# An antibody interface with Desulfitobacterium glutamate decarboxylase

The target is glutamate decarboxylase from Desulfitobacterium, represented by a sequence that may be one domain of the protein. The binding site combines charged helical surfaces, a largely hydrophobic loop, and strands that offer both side chains and backbone for recognition.

Target sequence: MWTVIYIAPNKAIAEKYKKALSEEGMLVQLRPIGSAHLGDHASVEILVPESEAEEAHEIITSYMGS

Starting antibody Fv: VH: EVQLVQSGAEVKKPGESLKISCKGSGYTSDIYFIGWVRQMPGKGLEWMGIISPLKSRTRYSPSFQGQVTISADKSITTAYLQWSSLKASDTAMYYCARADDNGNFQYWGQGTLVTVSS VL: DIVMTQTPLSSPVTLGQPASISCRSSQSLSDGGGLTLLSWLQQRPGQPPRLLIYDVSNRASGVPDRFSGSGAGTDFTLKISRVEAEDVGVYYCMQGFSGLYTFGGGTKVEIK

Structure prediction before any mutation:
Amino acid sequence: MWTVIYIAPNKAIAEKYKKALSEEGMLVQLRPIGSAHLGDHASVEILVPESEAEEAHEIITSYMGS
Amino acid sequence: EVQLVQSGAEVKKPGESLKISCKGSGYTSDIYFIGWVRQMPGKGLEWMGIISPLKSRTRYSPSFQGQVTISADKSITTAYLQWSSLKASDTAMYYCARADDNGNFQYWGQGTLVTVSS
Amino acid sequence: DIVMTQTPLSSPVTLGQPASISCRSSQSLSDGGGLTLLSWLQQRPGQPPRLLIYDVSNRASGVPDRFSGSGAGTDFTLKISRVEAEDVGVYYCMQGFSGLYTFGGGTKVEIK
């Protein structure tokens, strides 16, 4: 099961965090929230497998603190 | 272009060890995944596990956890599948495949036939 | 584990006629409009698997437009609009939604 670990404010931030998680070897999905008309302005859910959720959260928290 | 070239066919006896390889070329990113797939004679495809070579992070399908070792050497763009003690039931074709960071396995190796018989 | 069930097991088809292959998952692969890691592979006789469709409906590079994918939730379909001799082989669905990949059992397409 995939679980949401973070909601990024836009696509650019989501891609940045996806890259950081992918560099740690995680499979990552991004899911925009809302209308397709929002495009790159839509908030984006970042999902990882449930078994990876704690480590993924730690990675994102560490990346945000740097 | 991305290519995956697997090591040659193997004929082994039960109890022997084996390590087969999947060498990639044409990669444009260090962020990718290599998966291993088993196809027993006359049967369908079975997913064994996946590795992200950058950090050597592995995930095994439950039925293969503890049965094989998946590893990689990113310096030569090579992934490995390894048995410490082969069984006759390991007789199969083994494929490697490569995905980008989106998890889509676009590139497939030619396969390595492993035959285990007494 | 997510179990993928394919039907039919065998699909004999007259040349030029359509074929339709179904794949059903043991739990929903959709979560309200995001990407669904559902792929279709083709394995021609004696060859390695080849990616045909990714993310439910996107054709991989070099795949003819007679191949199309669709579906959502637990139900997914691969269609071949007009079967050609080169389409003989076994077709597999594959999912990655659980963070681990699994295959369907395969559907053999053959010319009758």

Binder residues are marked HC (heavy chain) or LC (light chain), and unmarked residues belong to the target. Numbering is sequential along each chain and follows no antibody scheme. All structures, and all gains, losses and neutral effects, are computational estimates rather than measurements.

At the start, the HC covers the target loop from Gly25 to Leu27 and nearby glutamates, while the LC meets Trp2, Gln29 and Arg31 on the strands. Each trial mutates the best design so far, called the reference, and is compared with it.

## Target Trp2 and the central loop

Trial 1 makes LC Gly96Tyr in CDR-L3, where the glycine forms a backbone hydrogen bond with Trp2. Predicted binding is up against the starting design, and the mutation is kept. The tyrosine preserves the bond and lays its ring against Trp2, while LC Phe97 gains a main-chain hydrogen bond with Met1. Fuller burial of the target's indole ring is a plausible source of the gain.

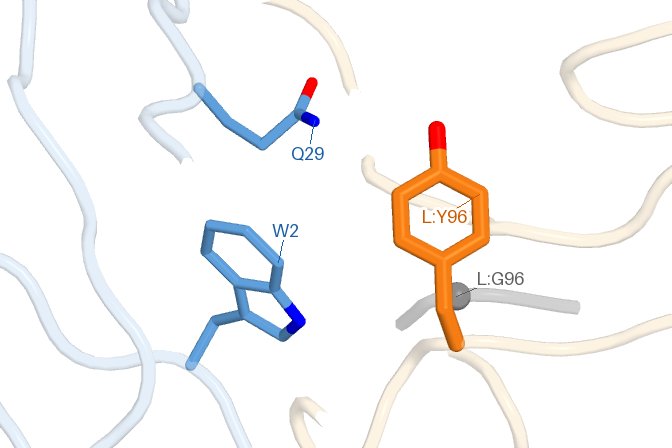
LC Gly96Tyr beside Trp2 and Gln29, with the old residue gray, the new one orange and target residues blue. Each close-up shows one of several predicted models, with close polar atoms joined by dashes; a bond that most other predictions lack is treated as absent in the text.

Trial 2 makes HC Phe33Trp in CDR-H1, replacing a ring that rests on Gly25, Met26 and Leu27. The mutation is predicted to favor complex formation and joins the reference. Tryptophan retains those contacts, reaches Ser22 and hydrogen-bonds to the Gly25 backbone. An indole probably suits this loop because it combines a broad nonpolar face with an NH donor that phenylalanine lacks.

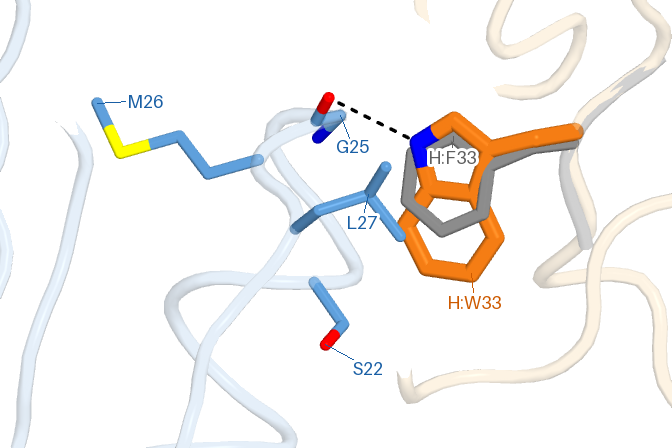
HC Phe33Trp with target Ser22, Gly25, Met26 and Leu27.

Trial 3 makes LC Leu35Phe in CDR-L1, where leucine touches Trp2 and Gln29. With this mutation, the complex is expected to form less readily, so the reference stands. Phenylalanine adds contacts with Arg31 and Leu47 and a backbone hydrogen bond with Trp2. However, HC Trp33 loses its Ser22 contact and Gly25 bond, and HC Asp101 loses its backbone bond with Lys18. In this setting, the local gain seems to come at the expense of the HC fit.

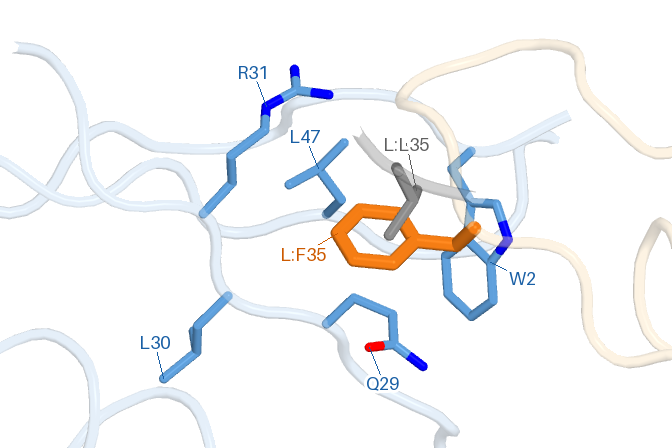
LC Leu35Phe with target Trp2, Gln29, Arg31 and Leu47.

## The helices beside the loop

Trial 4 combines HC Ile50Thr/Leu54Phe/Asn102Val. The isoleucine grazes Leu27, the leucine lies against Glu23, and the asparagine hydrogen-bonds to Lys18 and makes a backbone bond with Gln29. Predicted binding is sharply down, and the set is dropped. HC Thr50 has no stable contact, HC Phe54 still meets Glu23, and HC Val102 touches Gln29 without the asparagine's bonds. HC Asp101 also loses its bond with Lys18. Removing these polar links may be costly, although no single mutation can be blamed.

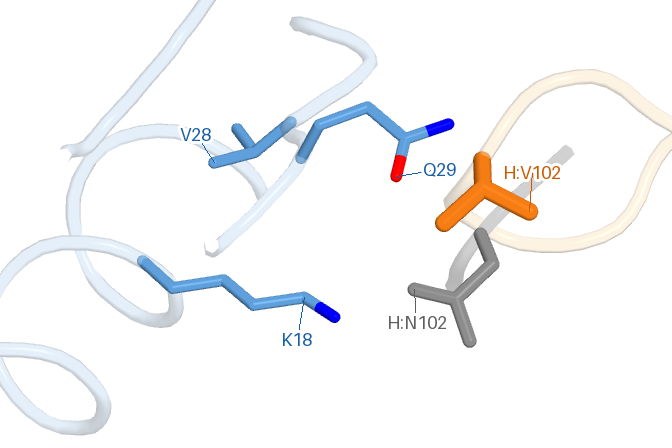
HC Asn102Val with target Lys18, Val28 and Gln29.

Trial 5 joins HC Arg59Tyr with LC Leu35Phe/Gly99Thr. The arginine forms a salt bridge with Glu52, the leucine touches Trp2 and Gln29, and the glycine only skims Met1, Trp2 and Pro49. The combination is computed to favor complex formation and becomes the reference.

HC Tyr59 lies against Leu27, Pro49 and Glu52, hydrogen-bonding to Glu52 and the Leu27 backbone. LC Thr99 gains a backbone bond with Trp2, and LC Phe35 now touches only Arg31. These gains apparently outweigh losses that include the salt bridge from HC Lys55 to Glu24. Tyrosine looks well matched to its partly polar, partly hydrophobic patch, but this trial cannot apportion the credit or show that LC Phe35 has become helpful.

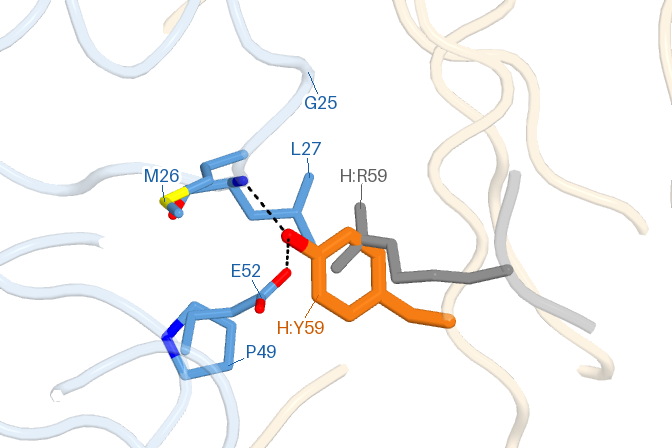
HC Arg59Tyr with target Gly25, Met26, Leu27, Pro49 and Glu52.

## The strand face and the acidic patch

Trial 6 combines LC Phe35Asn/Leu37His/Phe97Trp. Both phenylalanines lean on Arg31, with which LC Phe97 also makes a backbone hydrogen bond, and the leucine touches Gln29. The complex is predicted to form far less readily, and the reference is unchanged. LC Asn35 and LC His37 make only marginal contact, while LC Trp97 leaves Arg31 for Trp2, Gln29 and Leu47. LC Tyr96 loses its packing against Trp2, and LC Thr99 its bond there. The polar replacements may uncover the strand while the larger ring displaces its neighbors.

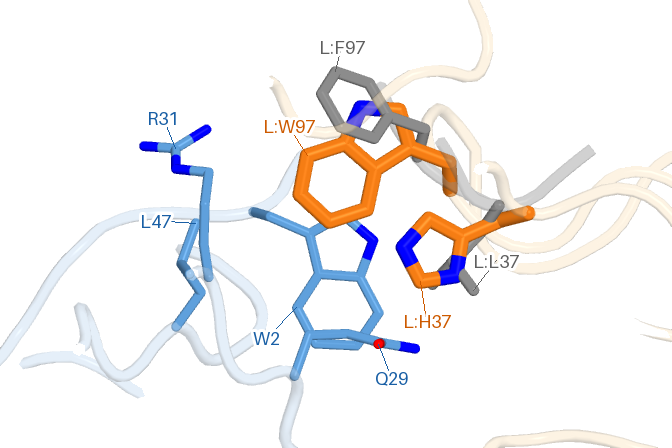
LC Leu37His/Phe97Trp with target Trp2, Gln29, Arg31 and Leu47.

Trial 7 joins HC Arg57Gly with LC Leu37Lys/Leu100Tyr. The arginine forms salt bridges with Glu52 and Glu55, bonds to the Glu24 backbone and lies along Gly25 and Met26. LC Leu37 touches Gln29, and LC Leu100 touches Trp2 and Leu27. Predicted binding falls steeply, and none of these mutations is kept. The variant cannot be placed reliably on the target, so its contacts offer no explanation. Losing arginine from an acidic patch is one plausible cause, as is adding charge or bulk where the leucines sit.

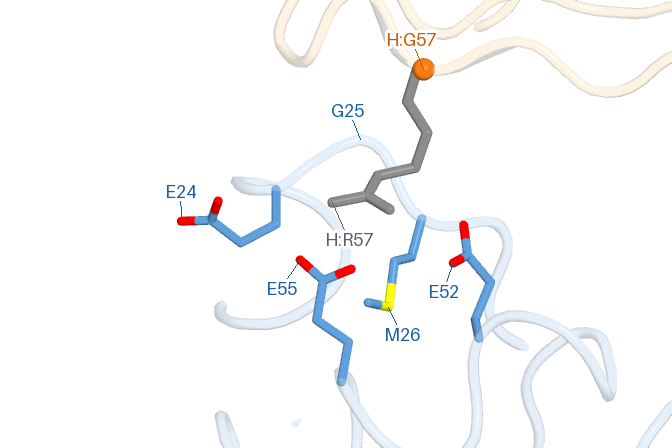
HC Arg57Gly, overlaid on the reference pose, with target Glu24, Gly25, Met26, Glu52 and Glu55.

## Around target Arg31 and Leu27

Trial 8 makes LC Phe97Tyr, at a residue that rests against Arg31 and shares a backbone hydrogen bond with it. The mutation leaves predicted complex formation essentially unaffected and is not adopted. Tyrosine repeats those interactions, which suggests that its hydroxyl adds little here. Renewed HC contacts with Lys18 bring no clear benefit.

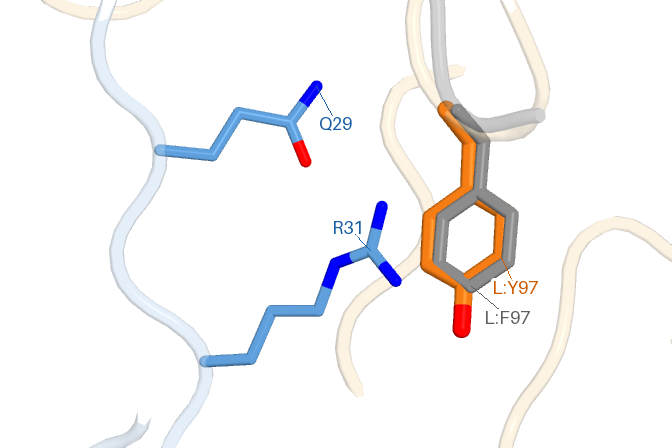
LC Phe97Tyr with target Gln29 and Arg31.

Trial 9 makes HC Gly103Leu in CDR-H3, where glycine has no lasting target contact. The complex is expected to form about as readily as before, so the reference stays. Leucine reaches Trp2 and Leu27, but LC Tyr96 stops packing against Trp2. One hydrophobic contact may simply replace another.

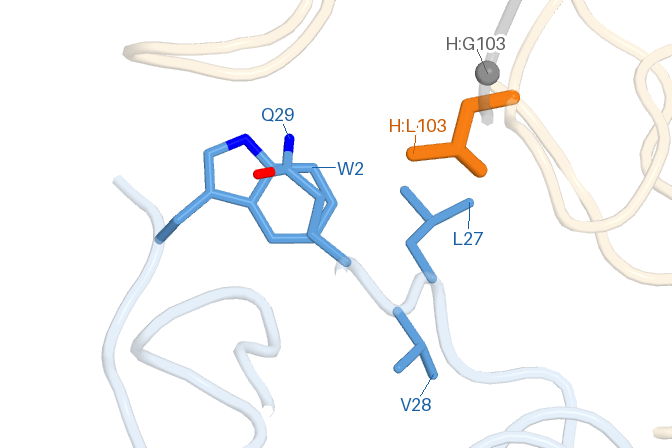
HC Gly103Leu with target Trp2, Leu27, Val28 and Gln29.

Trial 10 joins HC Pro53Met/Gly103Leu with LC Phe97Tyr. Of the old residues, only the phenylalanine steadily engages the target, at Arg31. Predicted binding is up against the reference, and all three mutations are carried forward. HC Leu103 again meets Trp2 and Leu27, LC Tyr97 makes backbone bonds with Gln29 and Arg31, and CDR-H3 regains contacts with Lys18. HC Met53 makes no stable contact. Since the other two mutations are neutral alone, methionine may act indirectly through the shape of CDR-H2, or the mutations may cooperate. The contacts do not settle which.

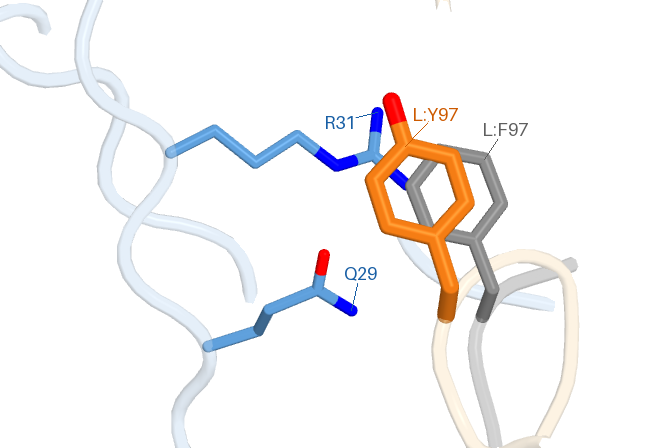
LC Phe97Tyr in the combined variant, with target Gln29 and Arg31.

Trial 11 makes HC Tyr59Arg, restoring the starting residue where tyrosine touches Leu27, Pro49 and Glu52. The mutation is predicted to disfavor complex formation strongly, so tyrosine stays. Arginine recovers the Glu52 salt bridge and touches Leu27, but lacks the Pro49 contact and the bond to the Leu27 backbone. HC Trp33 also releases Gly25, and HC Ile50 releases Leu27. This single change isolates the value of tyrosine, which probably helps seat its neighbors on the loop in a way that charge pairing does not.

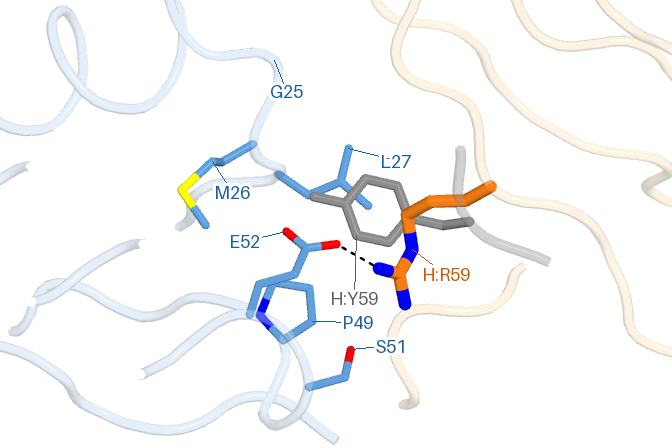
HC Tyr59Arg with target Gly25, Leu27, Pro49 and Glu52.

## The LC loops and the target's amino terminus

Trial 12 makes LC Leu38Phe, at a CDR-L1 position with no persistent target contact. The complex is modelled to form about as readily as that of the reference, and leucine is retained. Phenylalanine does not engage the target either, which probably explains the neutral result.

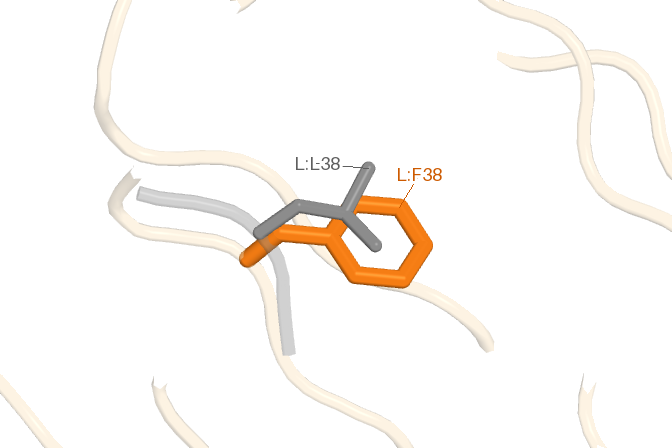
LC Leu38Phe, with no target residue near enough to be drawn.

Trial 13 makes LC Thr99Tyr, where threonine has a backbone hydrogen bond with Trp2. Predicted binding is far below that of the reference, and threonine is kept. Tyrosine preserves the bond and adds contact with Met1, so the contacts do not explain the drop. A bulky ring may be hard to accommodate in this part of CDR-L3.

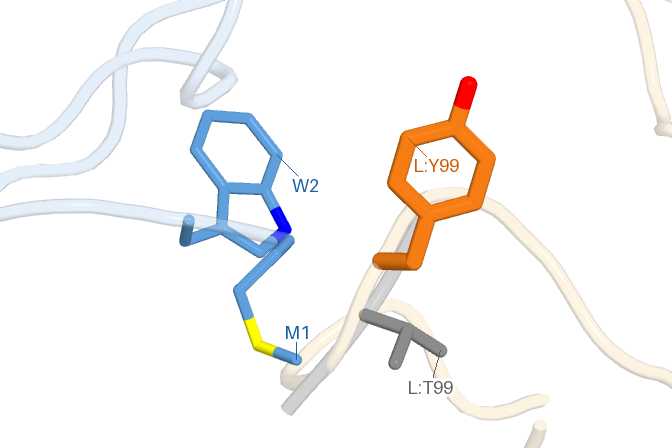
LC Thr99Tyr with target Met1 and Trp2.

Trial 14 combines LC Tyr96Arg/Tyr97Pro/Thr99Phe. LC Tyr96 and LC Thr99 make backbone bonds with Trp2, while LC Tyr97 makes them with Gln29 and Arg31 and rests on the latter. The set is expected to disfavor complex formation and is discarded. LC Arg96 and LC Phe99 keep the Trp2 bonds, and the phenylalanine reaches Met1, but LC Pro97 merely brushes Trp2. Proline has neither an aromatic ring nor a backbone NH, which may account for the lost strand contacts, although the other mutations could also contribute.

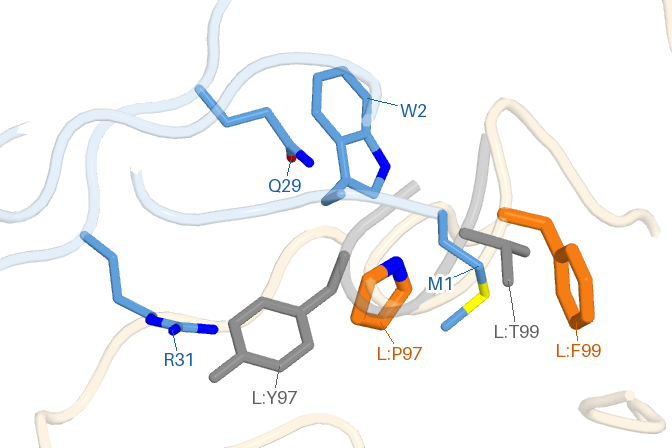
LC Tyr97Pro/Thr99Phe with target Met1, Trp2, Gln29 and Arg31.

Trial 15 makes LC Ser98Pro, where serine lightly touches Met1 and Trp2. With proline, the complex is predicted to form about as readily, and the reference stands. Proline gains a main-chain hydrogen bond with Trp2. LC Tyr97 gives up its backbone bonds and Arg31 packing for contact with Trp2 and a different hydrogen bond to Arg31. The gains and losses appear to cancel.

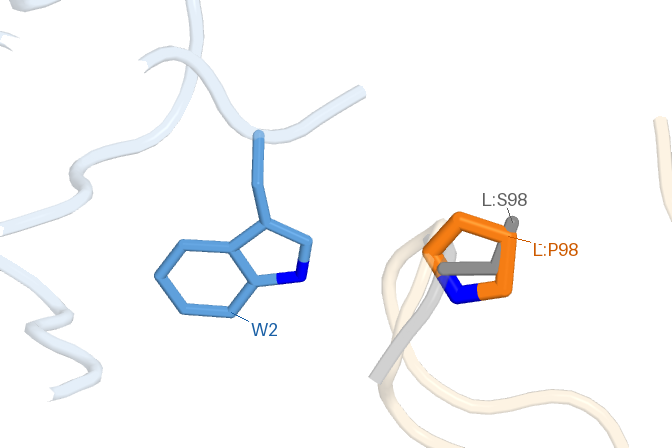
LC Ser98Pro with target Trp2.

## The interface as a whole

The best design is the one from trial 10, carrying HC Phe33Trp/Pro53Met/Arg59Tyr/Gly103Leu and LC Leu35Phe/Gly96Tyr/Phe97Tyr/Gly99Thr. Its interface is modelled with confidence, and its predicted binding is far better than that of the starting antibody.

Final sequence: VH: EVQLVQSGAEVKKPGESLKISCKGSGYTSDIYWIGWVRQMPGKGLEWMGIISMLKSRTYYSPSFQGQVTISADKSITTAYLQWSSLKASDTAMYYCARADDNLNFQYWGQGTLVTVSS VL: DIVMTQTPLSSPVTLGQPASISCRSSQSLSDGGGFTLLSWLQQRPGQPPRLLIYDVSNRASGVPDRFSGSGAGTDFTLKISRVEAEDVGVYYCMQYYSTLYTFGGGTKVEIK

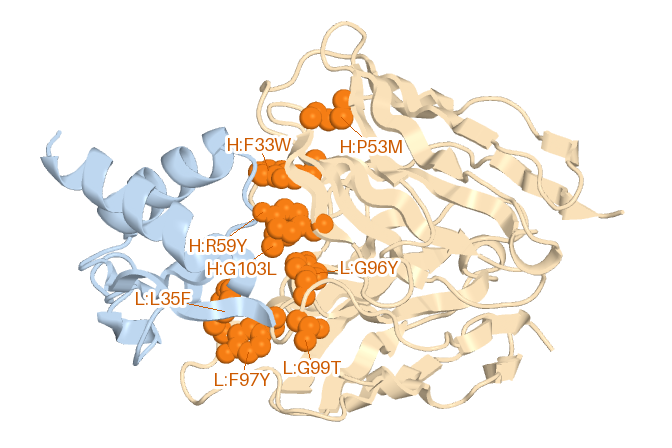
The final complex, with the target pale blue, the binder pale orange and side chains that differ from the start as orange spheres.

The predictions favor covering the target loop from Gly25 to Leu27 with aromatic side chains that can also hydrogen-bond to its backbone. Tryptophan at HC 33 and tyrosine at HC 59 each have support from a single mutation, as does tyrosine over glycine at LC 96, beside Trp2. The favored design also surrounds Trp2 and Leu27 with leucines at HC 103 and LC 100, and meets Arg31 with a ring at LC 97, where phenylalanine and tyrosine perform similarly.

On the weaker evidence of combined mutations, the predictions favor keeping HC Arg57 at the acidic patch, HC Asn102 near Lys18 and LC Leu37 against Gln29. They argue against arginine at HC 59 and tyrosine at LC 99 and, less certainly, against proline or tryptophan at LC 97. Above all, they favor added bulk where it leaves the HC seated on the central loop and preserves the LC backbone bonds to Trp2.